# Substitutions in a minibinder against a PadR family transcriptional regulator

Target, a PadR family transcriptional regulator: MSVRSQLLKGVLDGCVLSIIEKETVYGYELSKKLQEAGLDDVSEGTIYPVLLRLQKNGYIRGDMRPSESGPNRKYYSLTDEGRAALNELAVEWERIAEPVTSLMKRGNKND

Starting minibinder: SRRSVTEYLILYEENKDEAYLRELVRVAKAGKASKAELIAVGRRIGAIEKIEDELVDDLIELLEEAAQ

The two are predicted to dock like this:
């Protein structure tokens, strides 16, 4: 596991939930959306266990939908429980993000 | 003959018999699946609507290890 993956552990669920909240998406779109947000080293292999966990916990549900070309695709949407979990995680992230950033800054001597 | 984790997943999808998923997990835990095979399983299993909770926990762990 890379250092970046270690740091993302625990918050990646919220990132995925946030993308799904904004639009119903399938797994390929999730990888692309994470890359567009700047998390471009989150692999396909990392995303699928997250989706399984979120579905198992009842935070998302999947619907099989036809595709214009190729096989049917599983699209994801938030449940009420998933929306609540996202809101809680977002509140807690807002509380810790600045203090963590402040504590971790390196070598900056310019005030 | 030996079956790969991908072949067991296909058999589960076709038959809806959870014994195939248990065999998939057994083969993977025995170290007989590559990381690439497990990532492909993860991609495909995301299309399955319902999986027994106990098996899902095992699958999540295996897929997370393969992603490392």
């Amino acid at each position: 596991m890379s250092v970046r993956s270690q740091l993302l552990k625990g918050v990646l669920d919220g990132c995925v939930l946030s993308i799904i909240e904004k639009e119903t998406v399938y797994g390929y779109e999730l990888s692309k959306k994470l890359q567009e947000a700047g998390l471009d080293d989150v692999s396909e292999g990392t995303i699928y266990p997250v989706l399984l966990r979120l579905q198992k916990n009842g935070y998302i549900r999947g619907d099989m939908r036809p595709s214009e070309s190729g096989p049917n695709r599983k699209y994801y949407s938030l449940t009420d429980e998933g929306r609540a979990a996202l809101n809680e995680l977002a509140v807690e992230w807002e509380r810790i993000a600045e203090p963590v950033t402040s504590l971790m800054k390196r070598g900056n001597k310019n005030d | 003959s030996r079956r790969s984790v991908t072949e067991y997943l296909i058999l589960y999808e076709e038959n809806k018999d959870e014994a195939y998923l248990r065999e998939l997990v057994r083969v993977a835990k025995a170290g007989k699946a590559s990381k690439a095979e497990l990532i492909a399983v993860g991609r495909r299993i995301g299309a399955i609507e319902k999986i027994e909770d106990e098996l899902v926990d095992d699958l999540i762990e295996l897929l997370e290890e393969a992603a490392q």

All structures and outcomes here are computed predictions, not laboratory measurements.

## Asp53Tyr

Q: Asp53, in binder helix 4, rests against target Lys56. Is Asp53Tyr likely to harm binding?

A: Yes, it is predicted to be harmful, so the starting design remains the parent, the best design so far. The candidate cannot be placed reliably on the target. A small acid may suit the positive lysine better than a bulky ring does.

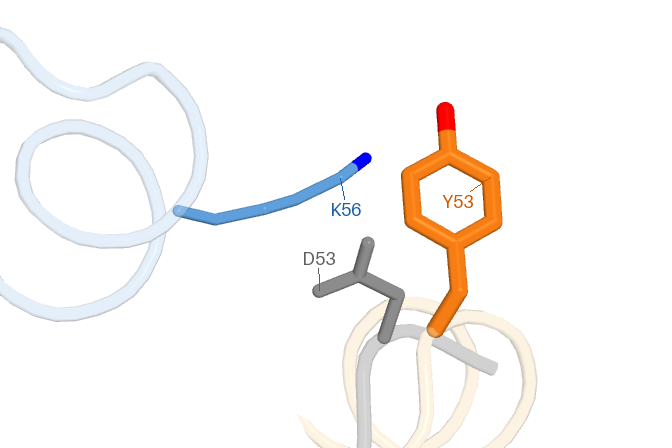
Asp53Tyr beside target Lys56, with the old side chain gray, the new one orange and the target blue. In every panel, a dashed line is a polar contact in that particular model; the description keeps to bonds found in a majority of the models.

## Arg43Phe + Ile60Gln

Q: Binder Arg43, in helix 3, forms a salt bridge with target Glu44 and touches Tyr48. Binder Ile60, in helix 4, lies against target Leu52 and Arg53. Does Arg43Phe + Ile60Gln damage binding?

A: It does; predicted binding suffers badly. No dependable bound structure emerges, and the effects of the two substitutions cannot be separated.

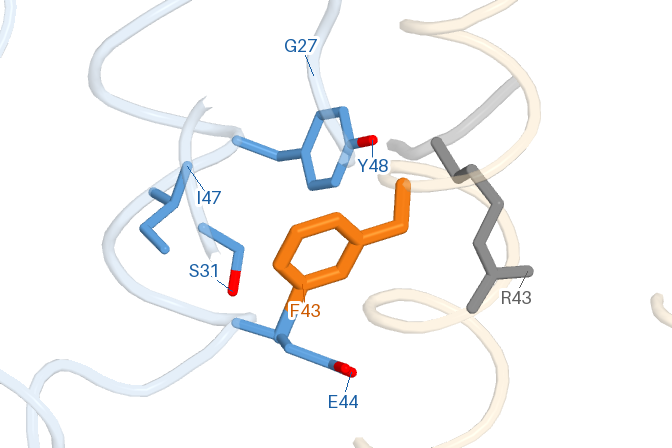
Arg43Phe with target Glu44, Ile47 and Tyr48.

## Arg43Tyr

Q: Arg43Tyr replaces only the binder arginine that meets target Glu44 and Tyr48. Can I order it without worrying about losing binding?

A: No, binding is expected to drop sharply. The candidate's placement is uncertain, but a rigid aromatic ring may fit poorly where a flexible side chain lies along target Tyr48.

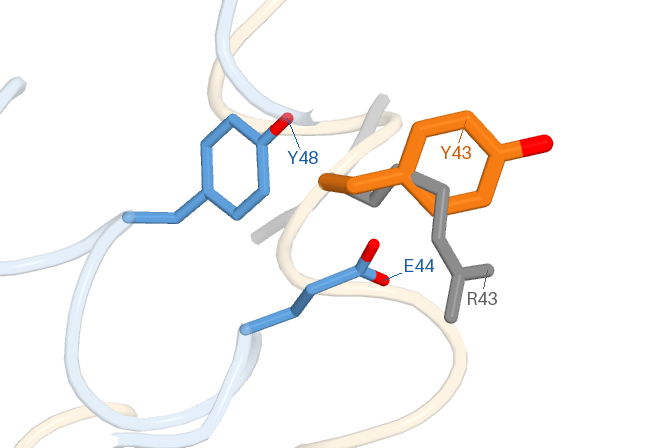
Arg43Tyr with target Glu44 and Tyr48.

## Glu64Ile

Q: Glu64, in binder helix 4, sits against target Pro49 and forms a salt bridge with Arg53. How would you characterise the outcome of Glu64Ile?

A: Severely impaired binding is predicted, with no trustworthy model of the complex. Isoleucine cannot pair with the arginine's charge, a likely reason for the loss.

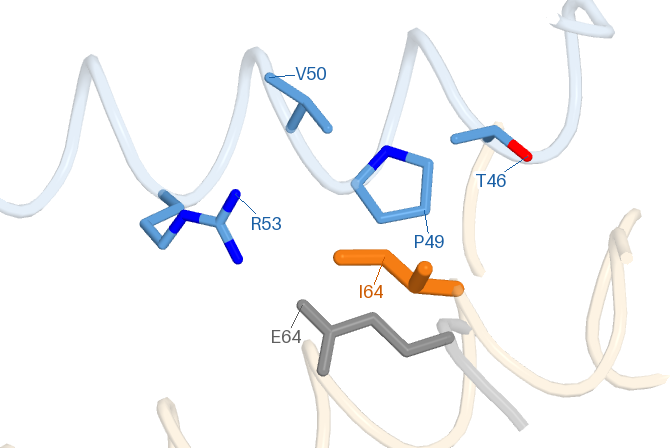
Glu64Ile with target Thr46, Pro49, Val50 and Arg53.

## Ala47Leu + Leu63Ser

Q: Binder Ala47, in helix 3, grazes target Met64 and Lys74, while binder Leu63, in helix 4, covers target Pro49. Is Ala47Leu + Leu63Ser likely to be harmful?

A: Yes, the predicted harm is large, and the binding arrangement is unresolved. Serine may give up a nonpolar contact, or the new leucine may crowd its neighbours; this pair cannot tell us which.

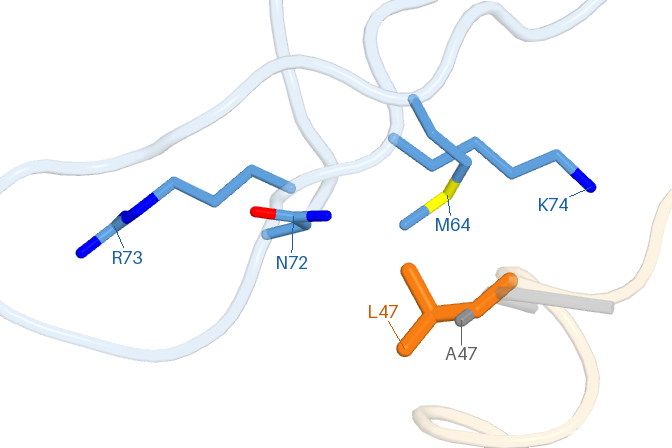
Ala47Leu with target Met64, Asn72, Arg73 and Lys74.

## Leu63Ala

Q: Leu63Ala shortens the binder side chain that meets target Pro49. Does it damage binding?

A: It does; modelled binding falls steeply. There is no reliable structure to inspect, but since alanine is also nonpolar, leucine's reach toward the proline ring probably matters.

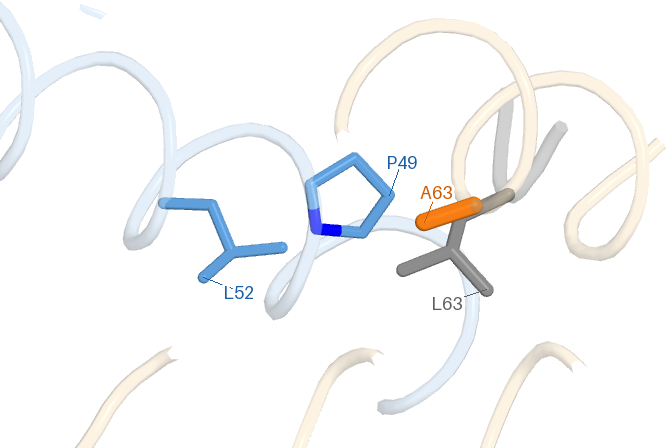
Leu63Ala with target Pro49 and Leu52.

## Arg43Glu + Gly46Val

Q: In helix 3, binder Arg43 contacts target Glu44 and Tyr48, and binder Gly46 makes a backbone hydrogen bond to target Lys74. Can I order Arg43Glu + Gly46Val without risking binding?

A: Yes, predicted binding improves greatly, and this candidate becomes the parent. Glu43 gives up the salt bridge but stays against target Tyr48. Val46 keeps the backbone bond and adds packing against target Tyr48 and Leu52. Covering this hydrophobic surface, which glycine has no side chain to reach, plausibly helps, although neither substitution is tested alone.

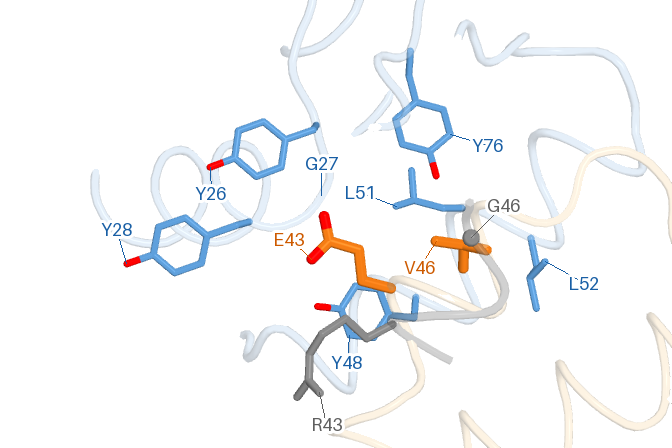
Arg43Glu + Gly46Val with target residues including Tyr48, Leu51, Leu52 and Tyr76.

## Gly42Tyr + Glu64Asp

Q: Binder Gly42, in helix 3, just brushes target Tyr48, and binder Glu64 engages target Pro49 and Arg53. What is the binding outcome of Gly42Tyr + Glu64Asp?

A: Much weaker predicted binding, without a credible docked arrangement. Tyrosine may lack room, and aspartate, though still negative, may be too short to pair well with the arginine.

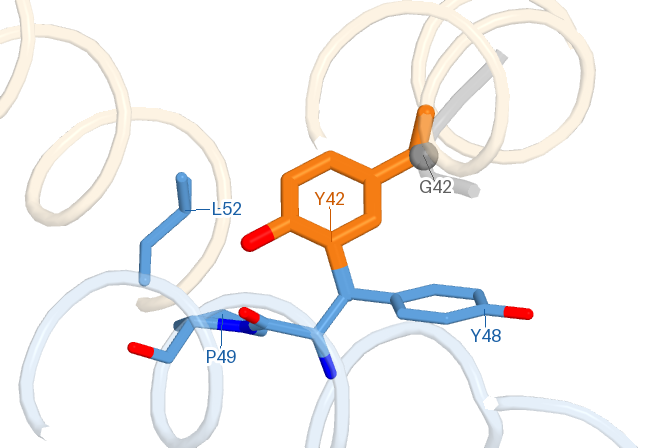
Gly42Tyr with target Tyr48, Pro49 and Leu52.

## Ile60Trp + Glu64Phe

Q: Binder Ile60 touches target Leu52 and Arg53; one helical turn along, binder Glu64 meets target Pro49 and Arg53. Is Ile60Trp + Glu64Phe likely to harm binding?

A: Yes, a heavy loss is predicted. The new contacts cannot be read with confidence, but two large rings could crowd this face of helix 4, and phenylalanine cannot form the salt bridge.

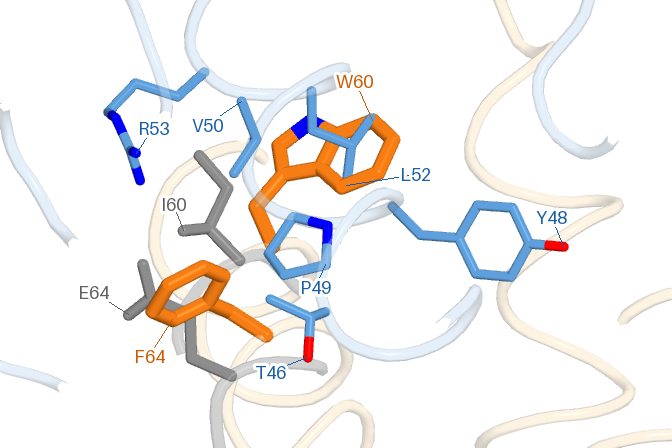
Ile60Trp + Glu64Phe laid onto the parent's pose, near target Pro49, Leu52 and Arg53.

## Ile51Met

Q: Ile51, in a binder loop, has no consistent contact with the target. Does Ile51Met damage binding?

A: It doesn't; computed binding is about the same, and the parent is kept. Met51 skims target Leu52. Elsewhere, binder Glu43 gains a hydrogen bond to target Tyr48, and binder Ala47 and Asp53 settle against target Met64 and Lys56, respectively. These extra contacts bring no evident benefit.

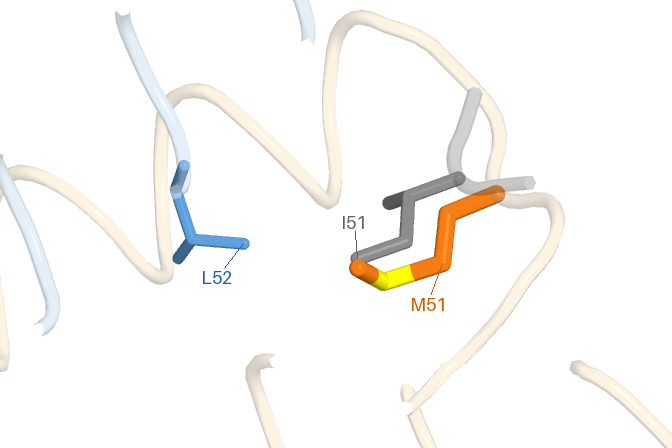
Ile51Met with target Leu52.

## Ile45Val

Q: Ile45, in binder helix 3, only just reaches target Leu52. Can I order Ile45Val without worrying about binding?

A: Yes, binding is expected to hold steady, though the substitution is not carried forward. Val45 sits more firmly against the leucine, and the two branched, nonpolar side chains seem to serve about equally well.

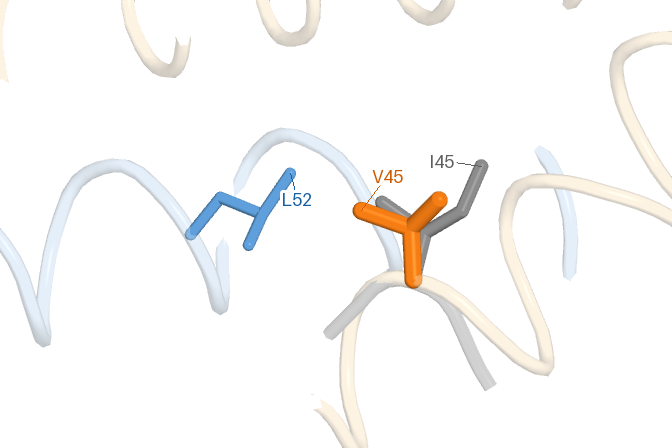
Ile45Val with target Leu52.

## Ala47Met

Q: Binder Ala47 makes only glancing contact with Met64 and Lys74 on the target's strands. How would you characterise the outcome of Ala47Met?

A: Improved binding is predicted, making this candidate the new parent. Met47 packs against both residues, and binder Ile45 now rests on target Leu52. Methionine's long, flexible chain probably spans a gap that alanine leaves, reaching the target's methionine and the nonpolar stem of its lysine.

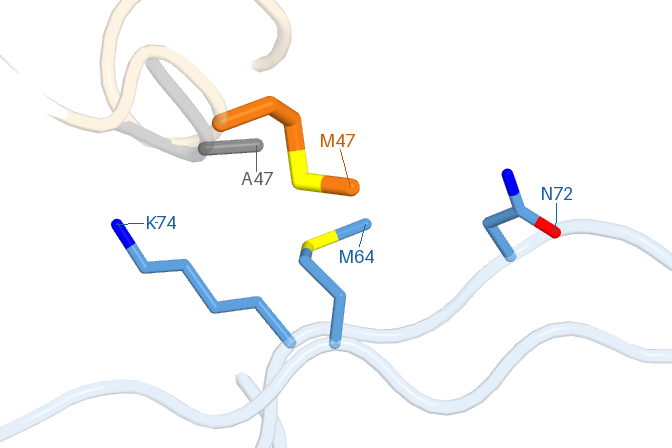
Ala47Met with target Met64, Asn72 and Lys74.

## Asp57Ile

Q: Asp57, in binder helix 4, forms a salt bridge with target Lys56. Is Asp57Ile likely to be harmful?

A: No, it is predicted to be neutral, and the parent stays. Ile57 lies against the same lysine, so nonpolar contact may make up for the lost charge pair.

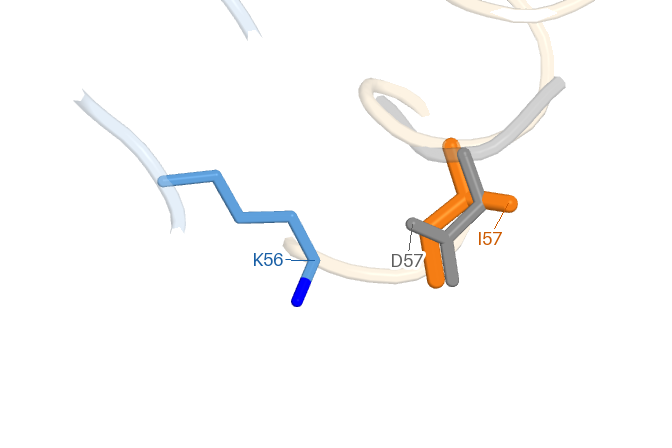
Asp57Ile with target Lys56.

## Val46Phe + Glu64Val

Q: Binder Val46 touches target Tyr48 and Leu52 and has a backbone bond to Lys74. Binder Glu64 contacts target Pro49 and Arg53. Does Val46Phe + Glu64Val damage binding?

A: It does; predicted binding suffers greatly. Phe46 keeps valine's contacts and adds target Leu51, Gln55, Lys74 and Tyr76 as packing partners, but binder Ile45 loses its packing with target Leu52. Val64 retains target Pro49 without the salt bridge. The missing charge pair, crowding by the ring, or both may outweigh the wider contact.

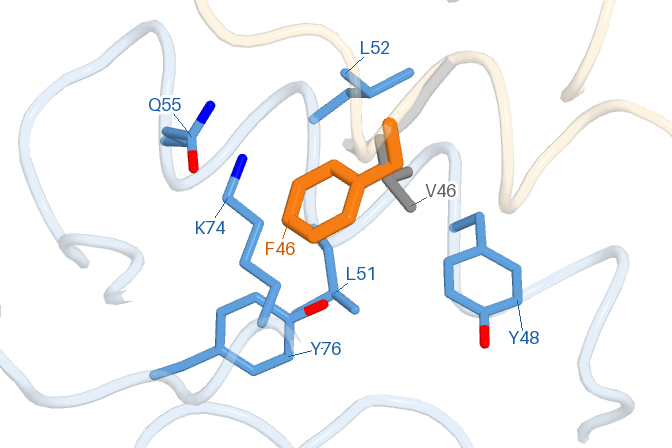
Val46Phe with target Tyr48, Leu51, Leu52, Gln55, Lys74 and Tyr76.

## Ile39Phe + Val46Gln

Q: In helix 3, binder Ile39 lies over target Gly45, and binder Val46 meets target Tyr48, Leu52 and Lys74. Can I order Ile39Phe + Val46Gln without risking binding?

A: No, a steep drop is predicted. Phe39 still covers the glycine. Gln46 keeps target Tyr48 and the backbone bond, and gains a hydrogen bond to target Tyr76, but loses Leu52. Binder Met47 also stops packing against target Lys74. A polar side chain may suit this hydrophobic patch poorly, though Phe39 could contribute.

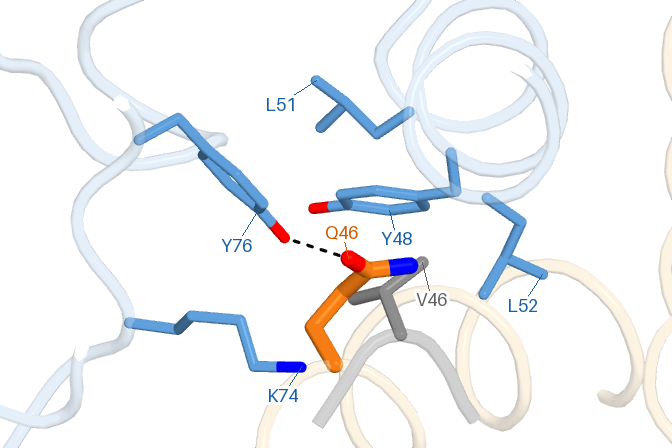
Val46Gln with target Tyr48, Leu51, Leu52, Lys74 and Tyr76.

## Ile48His + Ala67His

Q: Ile48, in a binder loop, lightly touches target Gln55 and Lys74. Binder Ala67, in helix 4, sits against target Thr46. What is the binding outcome of Ile48His + Ala67His?

A: Strongly impaired binding is predicted. His48 brushes only target Gln55, while His67 still meets target Thr46. These small contact changes do not explain so large a loss.

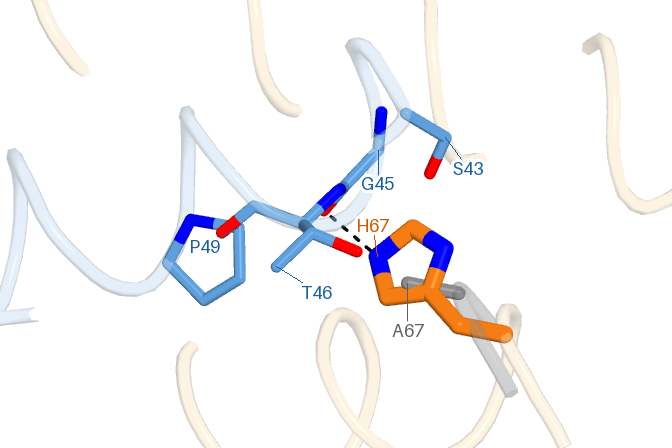
Ala67His with target Ser43, Gly45, Thr46 and Pro49.

## Met47Val + Glu49His

Q: Binder Met47 lies against target Met64 and Lys74, and Glu49, in a binder loop, grazes target Gln55. Is Met47Val + Glu49His likely to harm binding?

A: Yes, predicted binding is far weaker. Val47 scarcely reaches target Met64, Asn72 and Lys74, and His49 has only faint contact with target Gln55, Gly62 and Lys74. Losing methionine's reach is a plausible cause, but the histidine's share is unknown.

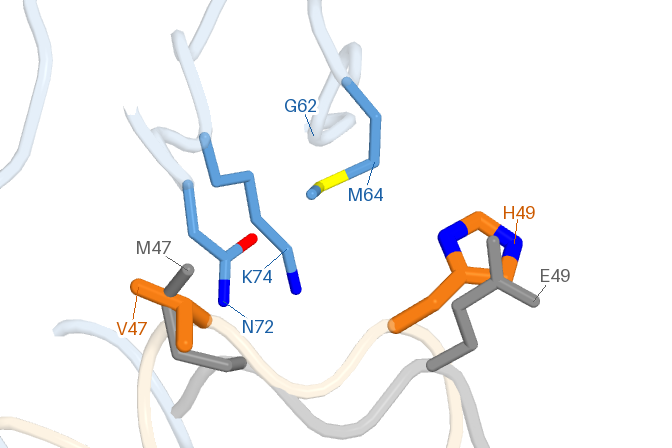
Met47Val + Glu49His with target Gly62, Met64, Asn72 and Lys74.

## What this target wants from a binder

The best design of the series carries Arg43Glu + Gly46Val + Ala47Met and is predicted to bind far better than the starting design, with a confidently modelled interface.

Final sequence: SRRSVTEYLILYEENKDEAYLRELVRVAKAGKASKAELIAVGERIVMIEKIEDELVDDLIELLEEAAQ

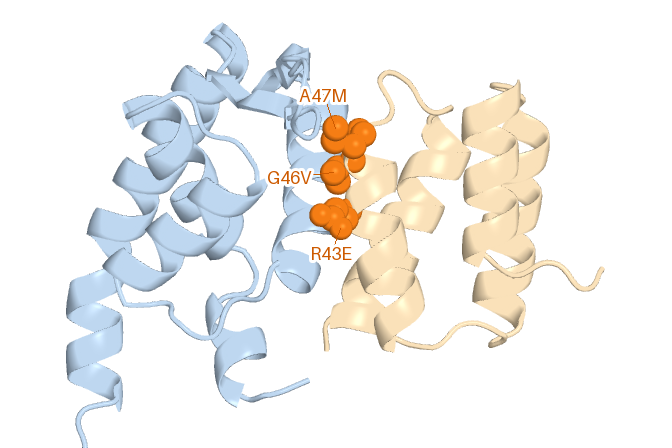
The whole complex, with the target pale blue, the binder pale orange and the side chains of Arg43Glu + Gly46Val + Ala47Met as orange spheres.

On binder helix 3, the predictions favor a compact hydrophobic residue at 46, where valine covers target Tyr48 and Leu52 while keeping the backbone bond to target Lys74. Its benefit is seen only together with binder Glu43. Position 47 does best with a long, flexible, nonpolar side chain that reaches target Met64 and Lys74.

On helix 4, they favor keeping binder Leu63 against target Pro49 and binder Glu64 paired with target Arg53, since replacing either alone is very costly. Binder Ile60 and Ala67, along with Ile39 on helix 3, add nonpolar packing, although they are only changed in paired substitutions. Binder position 45 tolerates valine, 51 methionine and 57 isoleucine.

The predictions argue against aromatic rings at binder positions 43 and 53, small residues at 63 and giving up glutamate at 64. Less certainly, because the evidence comes from pairs, they also disfavor bulky or polar residues at 46 and 60. Extra contacts alone do not ensure better predicted binding.